The target was a bacterial 6,7-dimethyl-8-ribityllumazine synthase, an enzyme of riboflavin biosynthesis.

Target sequence: MKTTVDTSGLPRIERPRAIHILCSKWYPELVRSLTTTCEKVLRANGFTDVITHTLPGSLELPLAARDLLAEDREHAIDAIICFGVIVKGETYHFEMISNECIRGLGDVMHEFRRPVIVEVIPVTDIAHAAVRAADDEYNKGIEAAVAAIEMIAWRRRVTRT

The starting design was a 63-residue minibinder: GKEELRALLAELRAQFAAIKADYRKRGVHAYDPKDGTEPNEDYAAVEKFFTSRDKKILEELAQ

Folding the sequences together gives this model.
Amino acid sequence: MKTTVDTSGLPRIERPRAIHILCSKWYPELVRSLTTTCEKVLRANGFTDVITHTLPGSLELPLAARDLLAEDREHAIDAIICFGVIVKGETYHFEMISNECIRGLGDVMHEFRRPVIVEVIPVTDIAHAAVRAADDEYNKGIEAAVAAIEMIAWRRRVTRT
Amino acid sequence: GKEELRALLAELRAQFAAIKADYRKRGVHAYDPKDGTEPNEDYAAVEKFFTSRDKKILEELAQ
Repeated sequence: MKTTVDTSGLPRIERPRAIHILCSKWYPELVRSLTTTCEKVLRANGFTDVITHTLPGSLELPLAARDLLAEDREHAIDAIICFGVIVKGETYHFEMISNECIRGLGDVMHEFRRPVIVEVIPVTDIAHAAVRAADDEYNKGIEAAVAAIEMIAWRRRVTRT
Repeated sequence: GKEELRALLAELRAQFAAIKADYRKRGVHAYDPKDGTEPNEDYAAVEKFFTSRDKKILEELAQ
């Protein structure tokens, strides 16, 4: 079942900071569709400082996120958003890569107390990623941007950051 | 510019071709000609994604 996310009632962010998008280099046209859609929603909601980084693969996303946040001494980053496509192969590595990527990003988010939105898409066929990256209202880049904005707003209210 | 768009188009077409080659290797076809009643959903989703983006890039190149 496909679902959409409403973008019309998003909270207004006072003085938006940077958003860093981290993405895997594999399946670049699918990932680019996700990242450009995400960026479009972010910019429509006042985030003008959106920086995209391409990494060798999904396993490298946790370290990249950690390094960005560890070096962010001025607290200039509002959120990190991660994209990747991992396609199940004939080997055991698919589940190991997917699990370690998600676990590692969760550790980073909690260590640095900043939103880290994860839209790394593990699929058994590339077609399932294509559905989620299509240029329509079901594009997961929309959902990722909305989650980031909602988390930033929520955290600023409860932590006064 | 137009050179950047042409590079993007070439990259898109190469990726689509690689996916189609993998589908042929695995026996995934657009439809079963003898059955004919159901298009392959996975093939259709891939085809829709890549042809839609190809068309958009061509339209941008034409302006």

The site comprised two stretches of the target. One ran from Tyr27 into a helix bearing Pro28, Glu29, Leu30, Arg32 and Ser33. The other ran from Asp125 through a short helix, including Ile126, Ala127, Ala130 and Ala133, to Ala134 and Asp135. The binder's first helix lay mainly against the first stretch, while its second helix spanned both.

All structures and effects described here were predicted by computation, and none was tested experimentally. Substitutions always refer to the binder. Each mutant was made from, and compared with, the best design up to that point, called the reference.

Adding D42N to the binder was predicted to make binding tighter. Asp42, on the second helix, had rested against the target's Ala127 with its negative charge close to the target's Asp125. Asn42 kept the Ala127 contact, and both touched and hydrogen-bonded to Asp125. An amide is about the size of a carboxylate but is neutral and can donate hydrogen bonds, so a repulsion had probably become an attraction. This mutant became the reference.

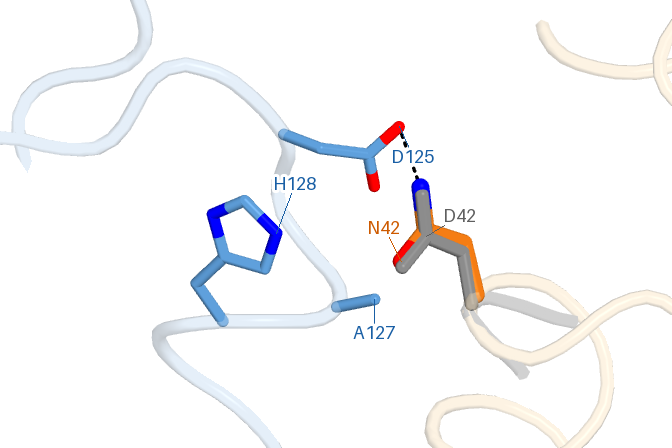
D42N beside Asp125, Ala127 and His128, with the old side chain gray, the new one orange and target residues blue. Here and below, any dashes link polar atoms that lie close in one sampled model; the discussion ignores those that don't recur across predictions.

For L8M, V46L and R53E together, the computed verdict was a large loss. In the reference, Leu8 lay against the target's Arg32, Val46 against Ala127 and Arg53 against Ser33. The mutant could not be placed reliably on the target, and the damage could not be assigned to any one substitution.

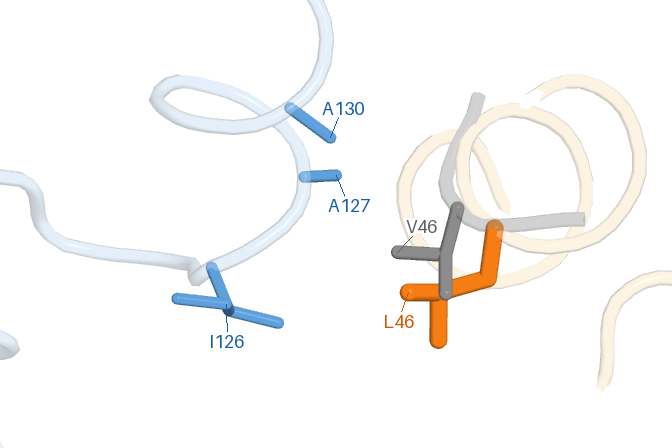
V46L overlaid on the reference pose, near target residues Ile126, Ala127 and Ala130.

With V46T, the target was expected to be held far more weakly. Val46 on the second helix had sat against the target's Ala127, whereas Thr46 only grazed Ile126, Ala127 and Ala130. The binder's Gln15 also lost its hydrogen bond to the backbone of the target's Glu29. Threonine has nearly the shape of valine, so the likely fault was placing a hydroxyl against a nonpolar patch.

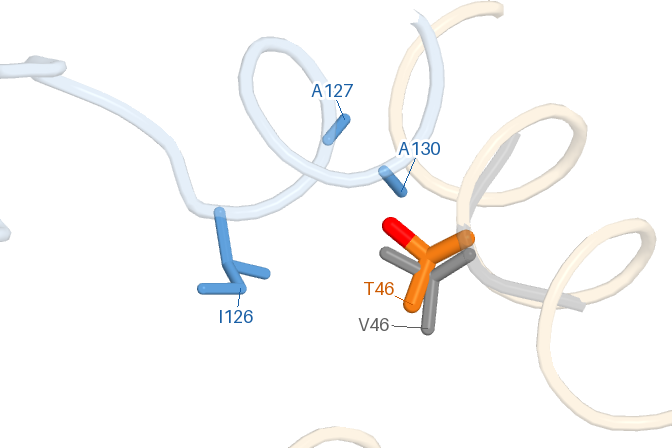
V46T with the target's Ile126, Ala127 and Ala130.

According to the prediction, N42W made the binder much worse at holding the target. No dependable pose emerged. The bulky indole presumably could not fit where the small amide of Asn42 had met the target's Asp125 and Ala127.

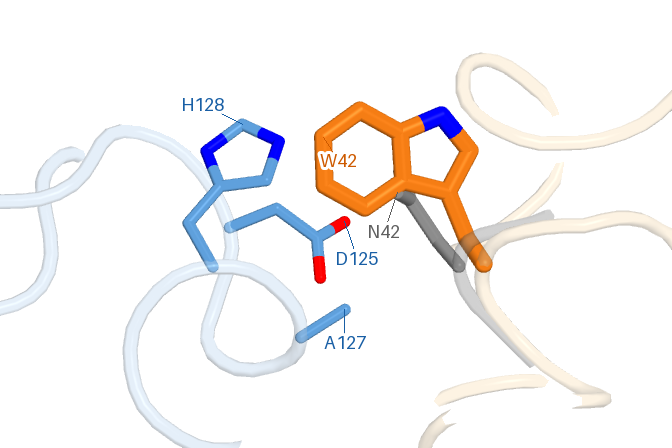
N42W overlaid on the reference pose, near target residues Asp125, Ala127 and His128.

Q15E was likely an improvement in predicted binding. Gln15, on the first helix, had touched the target's Tyr27 and Glu29 and hydrogen-bonded to the Glu29 backbone. Glu15 kept all of this and added a hydrogen bond to the backbone of Leu30, while the binder's Ile19 gained contact with Tyr27. Glu29 and Leu30 lie at the start of a helix, where backbone NH groups lack partners. A carboxylate can accept hydrogen bonds from two such groups, which plausibly outweighed the nearby charge of Glu29. The mutant became the reference, now carrying D42N and Q15E.

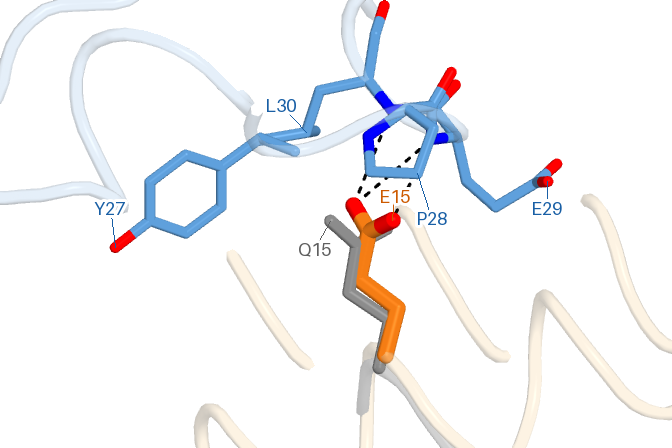
Q15E with the target's Tyr27, Pro28, Glu29 and Leu30.

Introducing E11R, E15S and F49Y was predicted to weaken binding greatly. Glu11 had formed a salt bridge with the target's Arg32, Glu15 had supplied the backbone hydrogen bonds, and Phe49 had covered Glu29, Leu30, Ser33, Ala133 and Ala134. The mutant had no trustworthy placement. The reversed charge, the shortened side chain and the added hydroxyl were all possible causes.

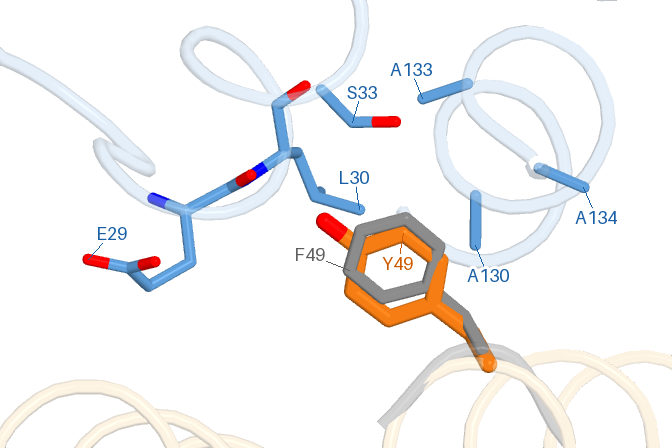
F49Y overlaid on the reference pose, among target residues Glu29, Leu30, Ser33, Ala130, Ala133 and Ala134.

The computed verdict on A30P was neutral. This position lay in a binder loop, and neither alanine nor proline made lasting contact with the target. The loop apparently tolerated the more rigid residue, but the substitution was not kept.

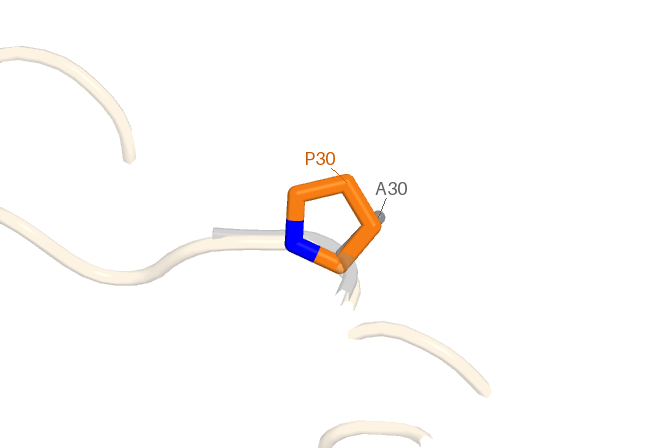
A30P, with no target residue close enough to be drawn.

Had E15V been adopted, the predicted hold on the target would have been far weaker. Val15 touched only the target's Tyr27, and its hydrocarbon side chain could not hydrogen-bond to the backbone of Glu29 or Leu30. The binder shifted: Leu8 and Glu11 left the target's Arg32 for Pro28, and Ile19 reached Ala127. This suggested that Glu15 helped to position the whole first helix.

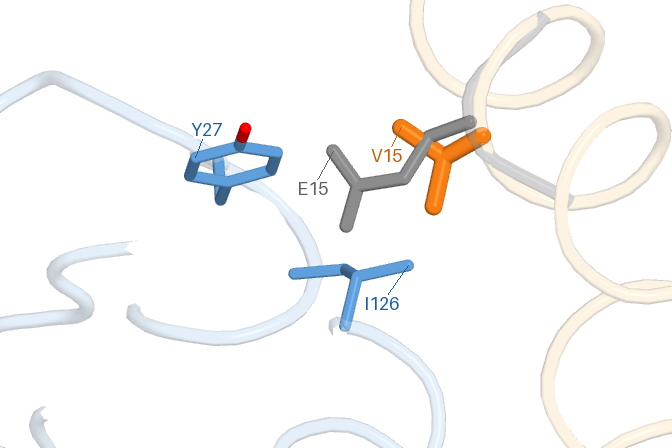
E15V near the target's Tyr27 and Ile126, with the old binder laid onto the mutant's pose.

In the model, E11Y, R26T and R53K left the binder much less able to hold the target. They replaced the glutamate paired with the target's Arg32, an arginine with no persistent contact, and the arginine resting on Ser33. The resulting complex was too uncertain to show which change mattered.

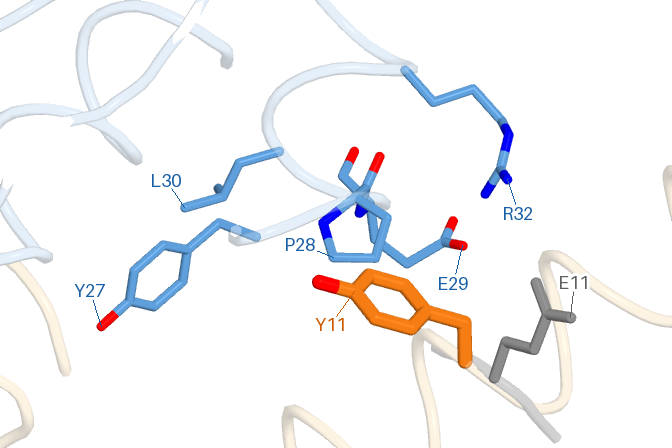
E11Y overlaid on the reference pose, near target residues Tyr27, Pro28, Glu29, Leu30 and Arg32.

The combination of L12W, I19A and F49V was likely a major setback for predicted binding. Leu12 had touched the target's Glu29, Ile19 had lain against Tyr27 and Ile126, and Phe49 had bridged both stretches of the site. No credible pose was found. Enlarging one hydrophobic side chain while shrinking two may have spoiled the fit, though their effects were not separated.

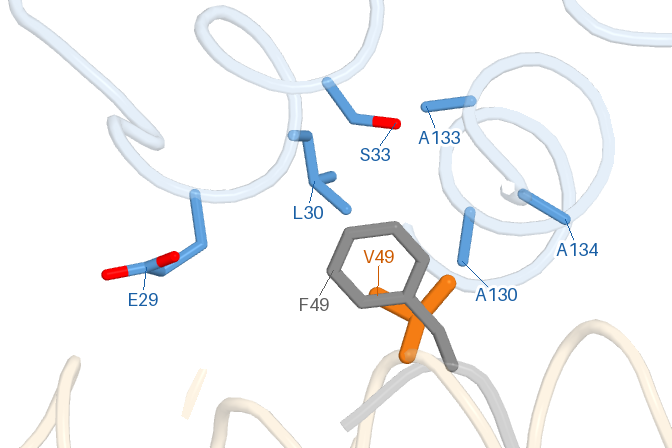
F49V with the target's Glu29, Leu30, Ser33, Ala130, Ala133 and Ala134.

Adding L12Y was predicted to make binding weaker. Tyr12 lay against the target's Glu29, just as leucine had. The binder's Glu11 now touched Glu29 as well, and its Arg53 lost contact with Ser33. The larger ring thus found no new partner and may have disturbed its neighbors, although the contacts explained the result only in part.

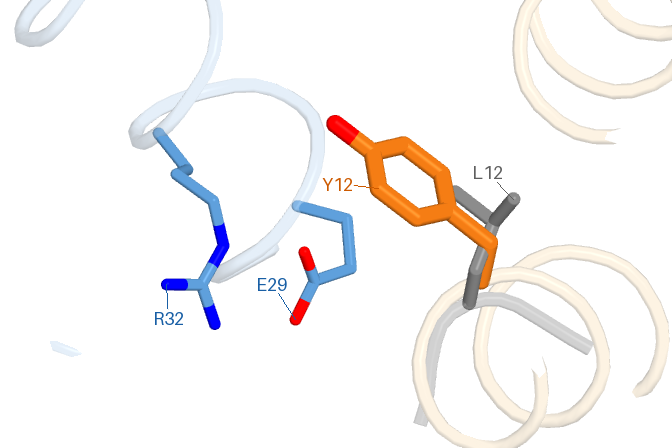
L12Y with the target's Glu29 and Arg32.

E15Y, N42R and F49N together drew a computed verdict of heavy loss, and the binder's position became uncertain. The mutant gave up the carboxylate at the target's Glu29 and Leu30, the amide at Asp125 and the ring between the two stretches. Arginine might have been expected to suit Asp125, but its own effect could not be read from this group.

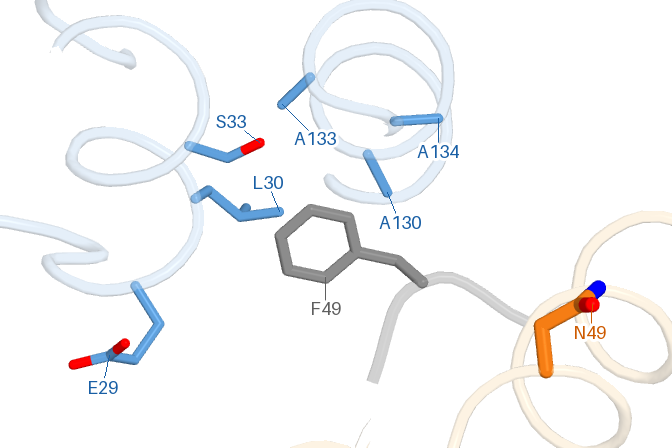
F49N overlaid on the reference pose, among target residues Glu29, Leu30, Ser33, Ala130, Ala133 and Ala134.

With R26K, E38I and A44S, the target was expected to be held more tightly. These positions lay in the first helix, the loop and the second helix, respectively, and none made steady contact with the target in either the reference or the mutant. Elsewhere, the binder's Tyr23 gained contact with the target's Ile126. The effect may have been indirect, through the binder's shape, and no single substitution could be credited. All three joined D42N and Q15E in the new reference.

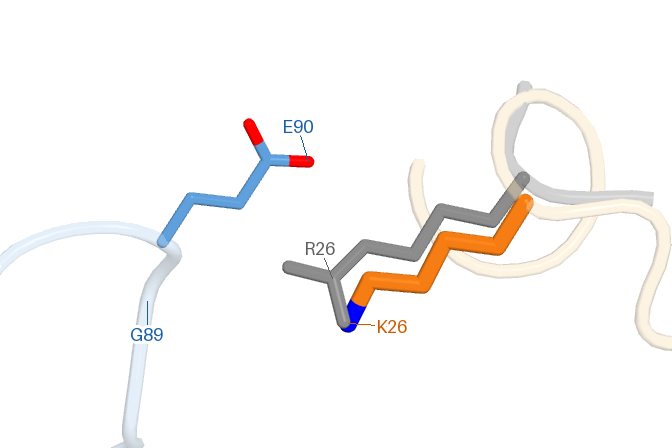
R26K with the target's Gly89 and Glu90.

According to the prediction, E15F made the binder far worse at holding the target. Glu15 had touched the target's Tyr27, Pro28 and Glu29, but Phe15 reached only Tyr27 and made neither backbone hydrogen bond. The binder's Leu8, Ile19 and Tyr23 lost contact with Arg32, Tyr27 and Ile126, respectively. A new salt bridge from its Lys48 to the target's Asp136 did not compensate. As with valine, nonpolar contact seemed a poor exchange for the hydrogen bonds.

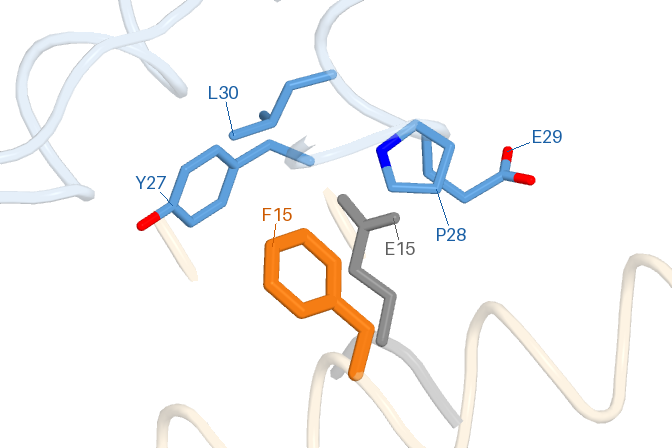
E15F with the target's Tyr27, Pro28, Glu29 and Leu30.

L8Q, E15K and I19K were likely a severe setback in the modelled binding, and no convincing complex formed. Polar side chains replaced the leucine at the target's Arg32 and the isoleucine at Tyr27 and Ile126. Lys15, moreover, could not accept hydrogen bonds from backbone NH groups. Any of these changes might have contributed.

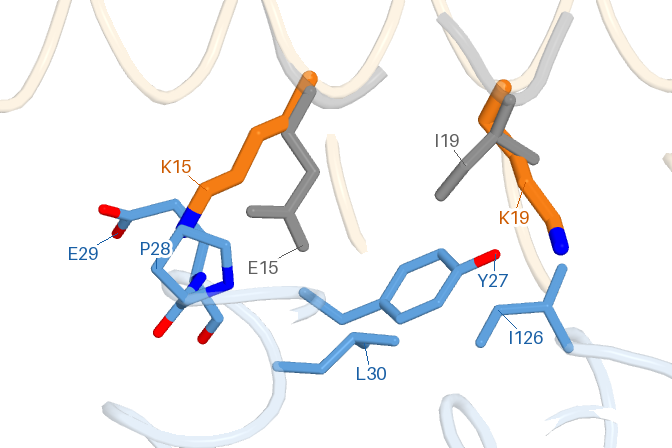
E15K and I19K overlaid on the reference pose, near target residues Tyr27, Pro28, Glu29, Leu30 and Ile126.

Introducing E11L, L12Y and A45L was predicted to make binding much weaker. Glu11 had been close to the like charge of the target's Glu29, Leu12 had touched that residue, and Ala45 had just brushed Ala127, Ala130 and Val131. The mutant's pose was unresolved. L12Y had already been unfavorable alone, and Leu45 may have been crowded, so any benefit from removing the charge was hidden.

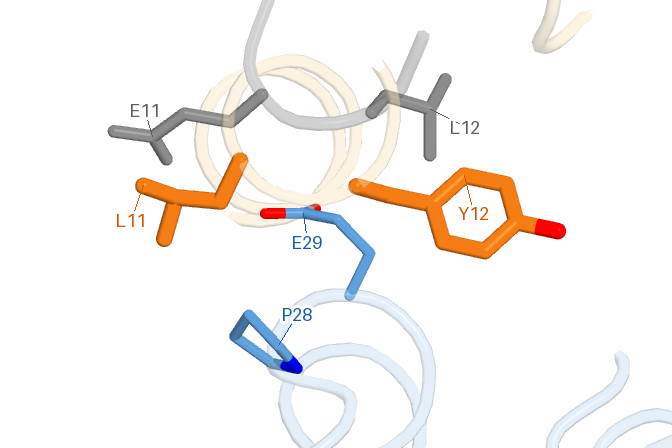
L12Y and E11L overlaid on the reference pose, near the target's Pro28 and Glu29.

For L8W, E11H and E15Y, the computed verdict was a loss. Trp8 extended the leucine's contact with the target's Arg32 to Pro28 and Glu29, and His11 replaced a like-charge pairing with a hydrogen bond to Glu29. The binder's Lys48 also paired with the target's Asp136. However, Tyr15 touched only Glu29 and lacked the backbone hydrogen bonds, while the binder's Ile19, Tyr23 and Phe50 came away from Tyr27, Ile126 and Leu30, respectively. The new contacts may have softened the cost of losing Glu15, but none was examined alone.

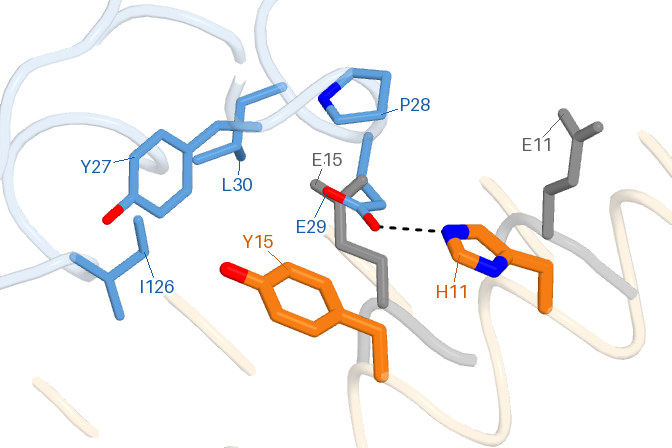
E15Y and E11H with the target's Tyr27, Pro28, Glu29, Leu30 and Ile126.

Had R53E been adopted, the target was predicted to be held far more weakly. Arg53, on the second helix, had touched and hydrogen-bonded to the target's Ser33, and in the starting design it had formed a salt bridge with Glu29. With Glu53, no reliable pose remained. A shorter, negative side chain near Glu29 was probably repelled, and this alone could have accounted for the earlier loss with L8M, V46L and R53E.

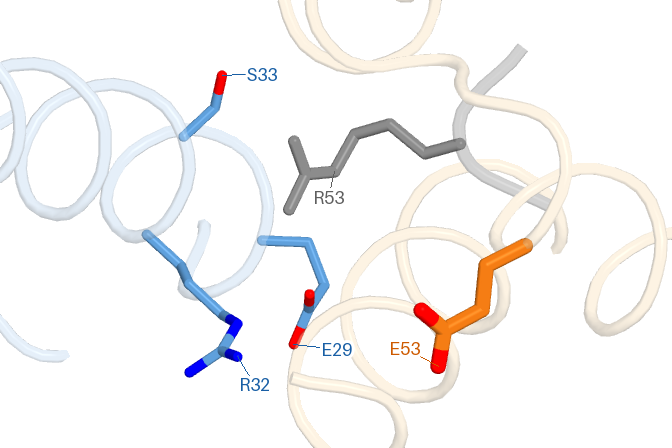
R53E overlaid on the reference pose, near target residues Glu29, Arg32 and Ser33.

In the model, E15H made the binder much worse at holding the target. His15 touched the target's Tyr27 and Glu29 and formed a hydrogen bond to Glu29, but the pair of backbone bonds was gone. The binder's Ile19 and Tyr23 again lost Tyr27 and Ile126, while its Lys48 gained Asp136 and its Phe50 gained Glu29. Polarity alone was apparently insufficient without a suitably placed acceptor.

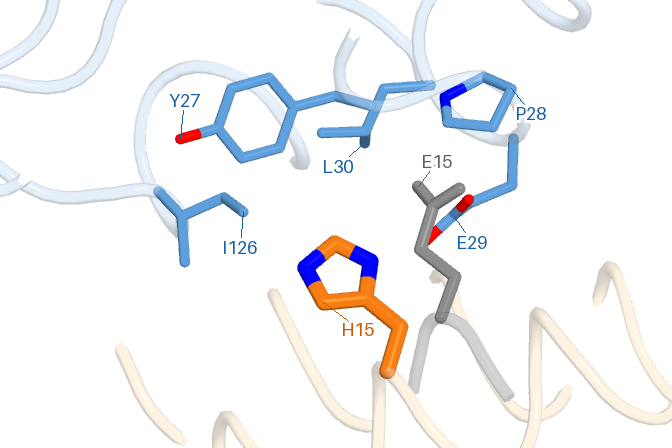
E15H with the target's Tyr27, Pro28, Glu29, Leu30 and Ile126.

The best design overall carried Q15E, R26K, E38I, D42N and A44S. It was predicted to bind far better than the starting design, and its interface was modelled with confidence.

Final sequence: GKEELRALLAELRAEFAAIKADYRKKGVHAYDPKDGTIPNENYSAVEKFFTSRDKKILEELAQ

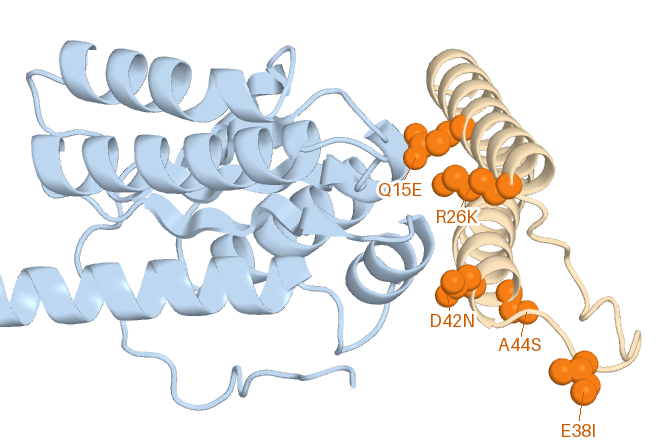
The final complex, with the target pale blue, the binder pale orange and side chains that differ from the start as orange spheres.

Against this target, the predictions favored precisely placed polar groups around a nonpolar center. Binder position 15 was best filled by glutamate, hydrogen-bonded to the backbone of the target's Glu29 and Leu30. Position 42 favored a small, neutral hydrogen-bond donor beside Asp125, position 46 a nonpolar valine against Ala127, and position 53 an arginine at Ser33.

The binder's Phe49 made the broadest contact, spanning the target's Leu30 and the alanines at 130, 133 and 134, while Ile19 covered Tyr27 and Ile126. Both were changed only in groups, so the case for keeping them large and hydrophobic was less direct. The binder's Leu8, Leu12 and Phe50 added packing, its Tyr23 hydrogen-bonded to the target's Asp125, and its Lys56 paired with Asp135.

The predictions argued against nonpolar or aromatic residues at binder position 15, negative charge at 42 or 53, a hydroxyl at 46, and bulky rings at 12 or 42.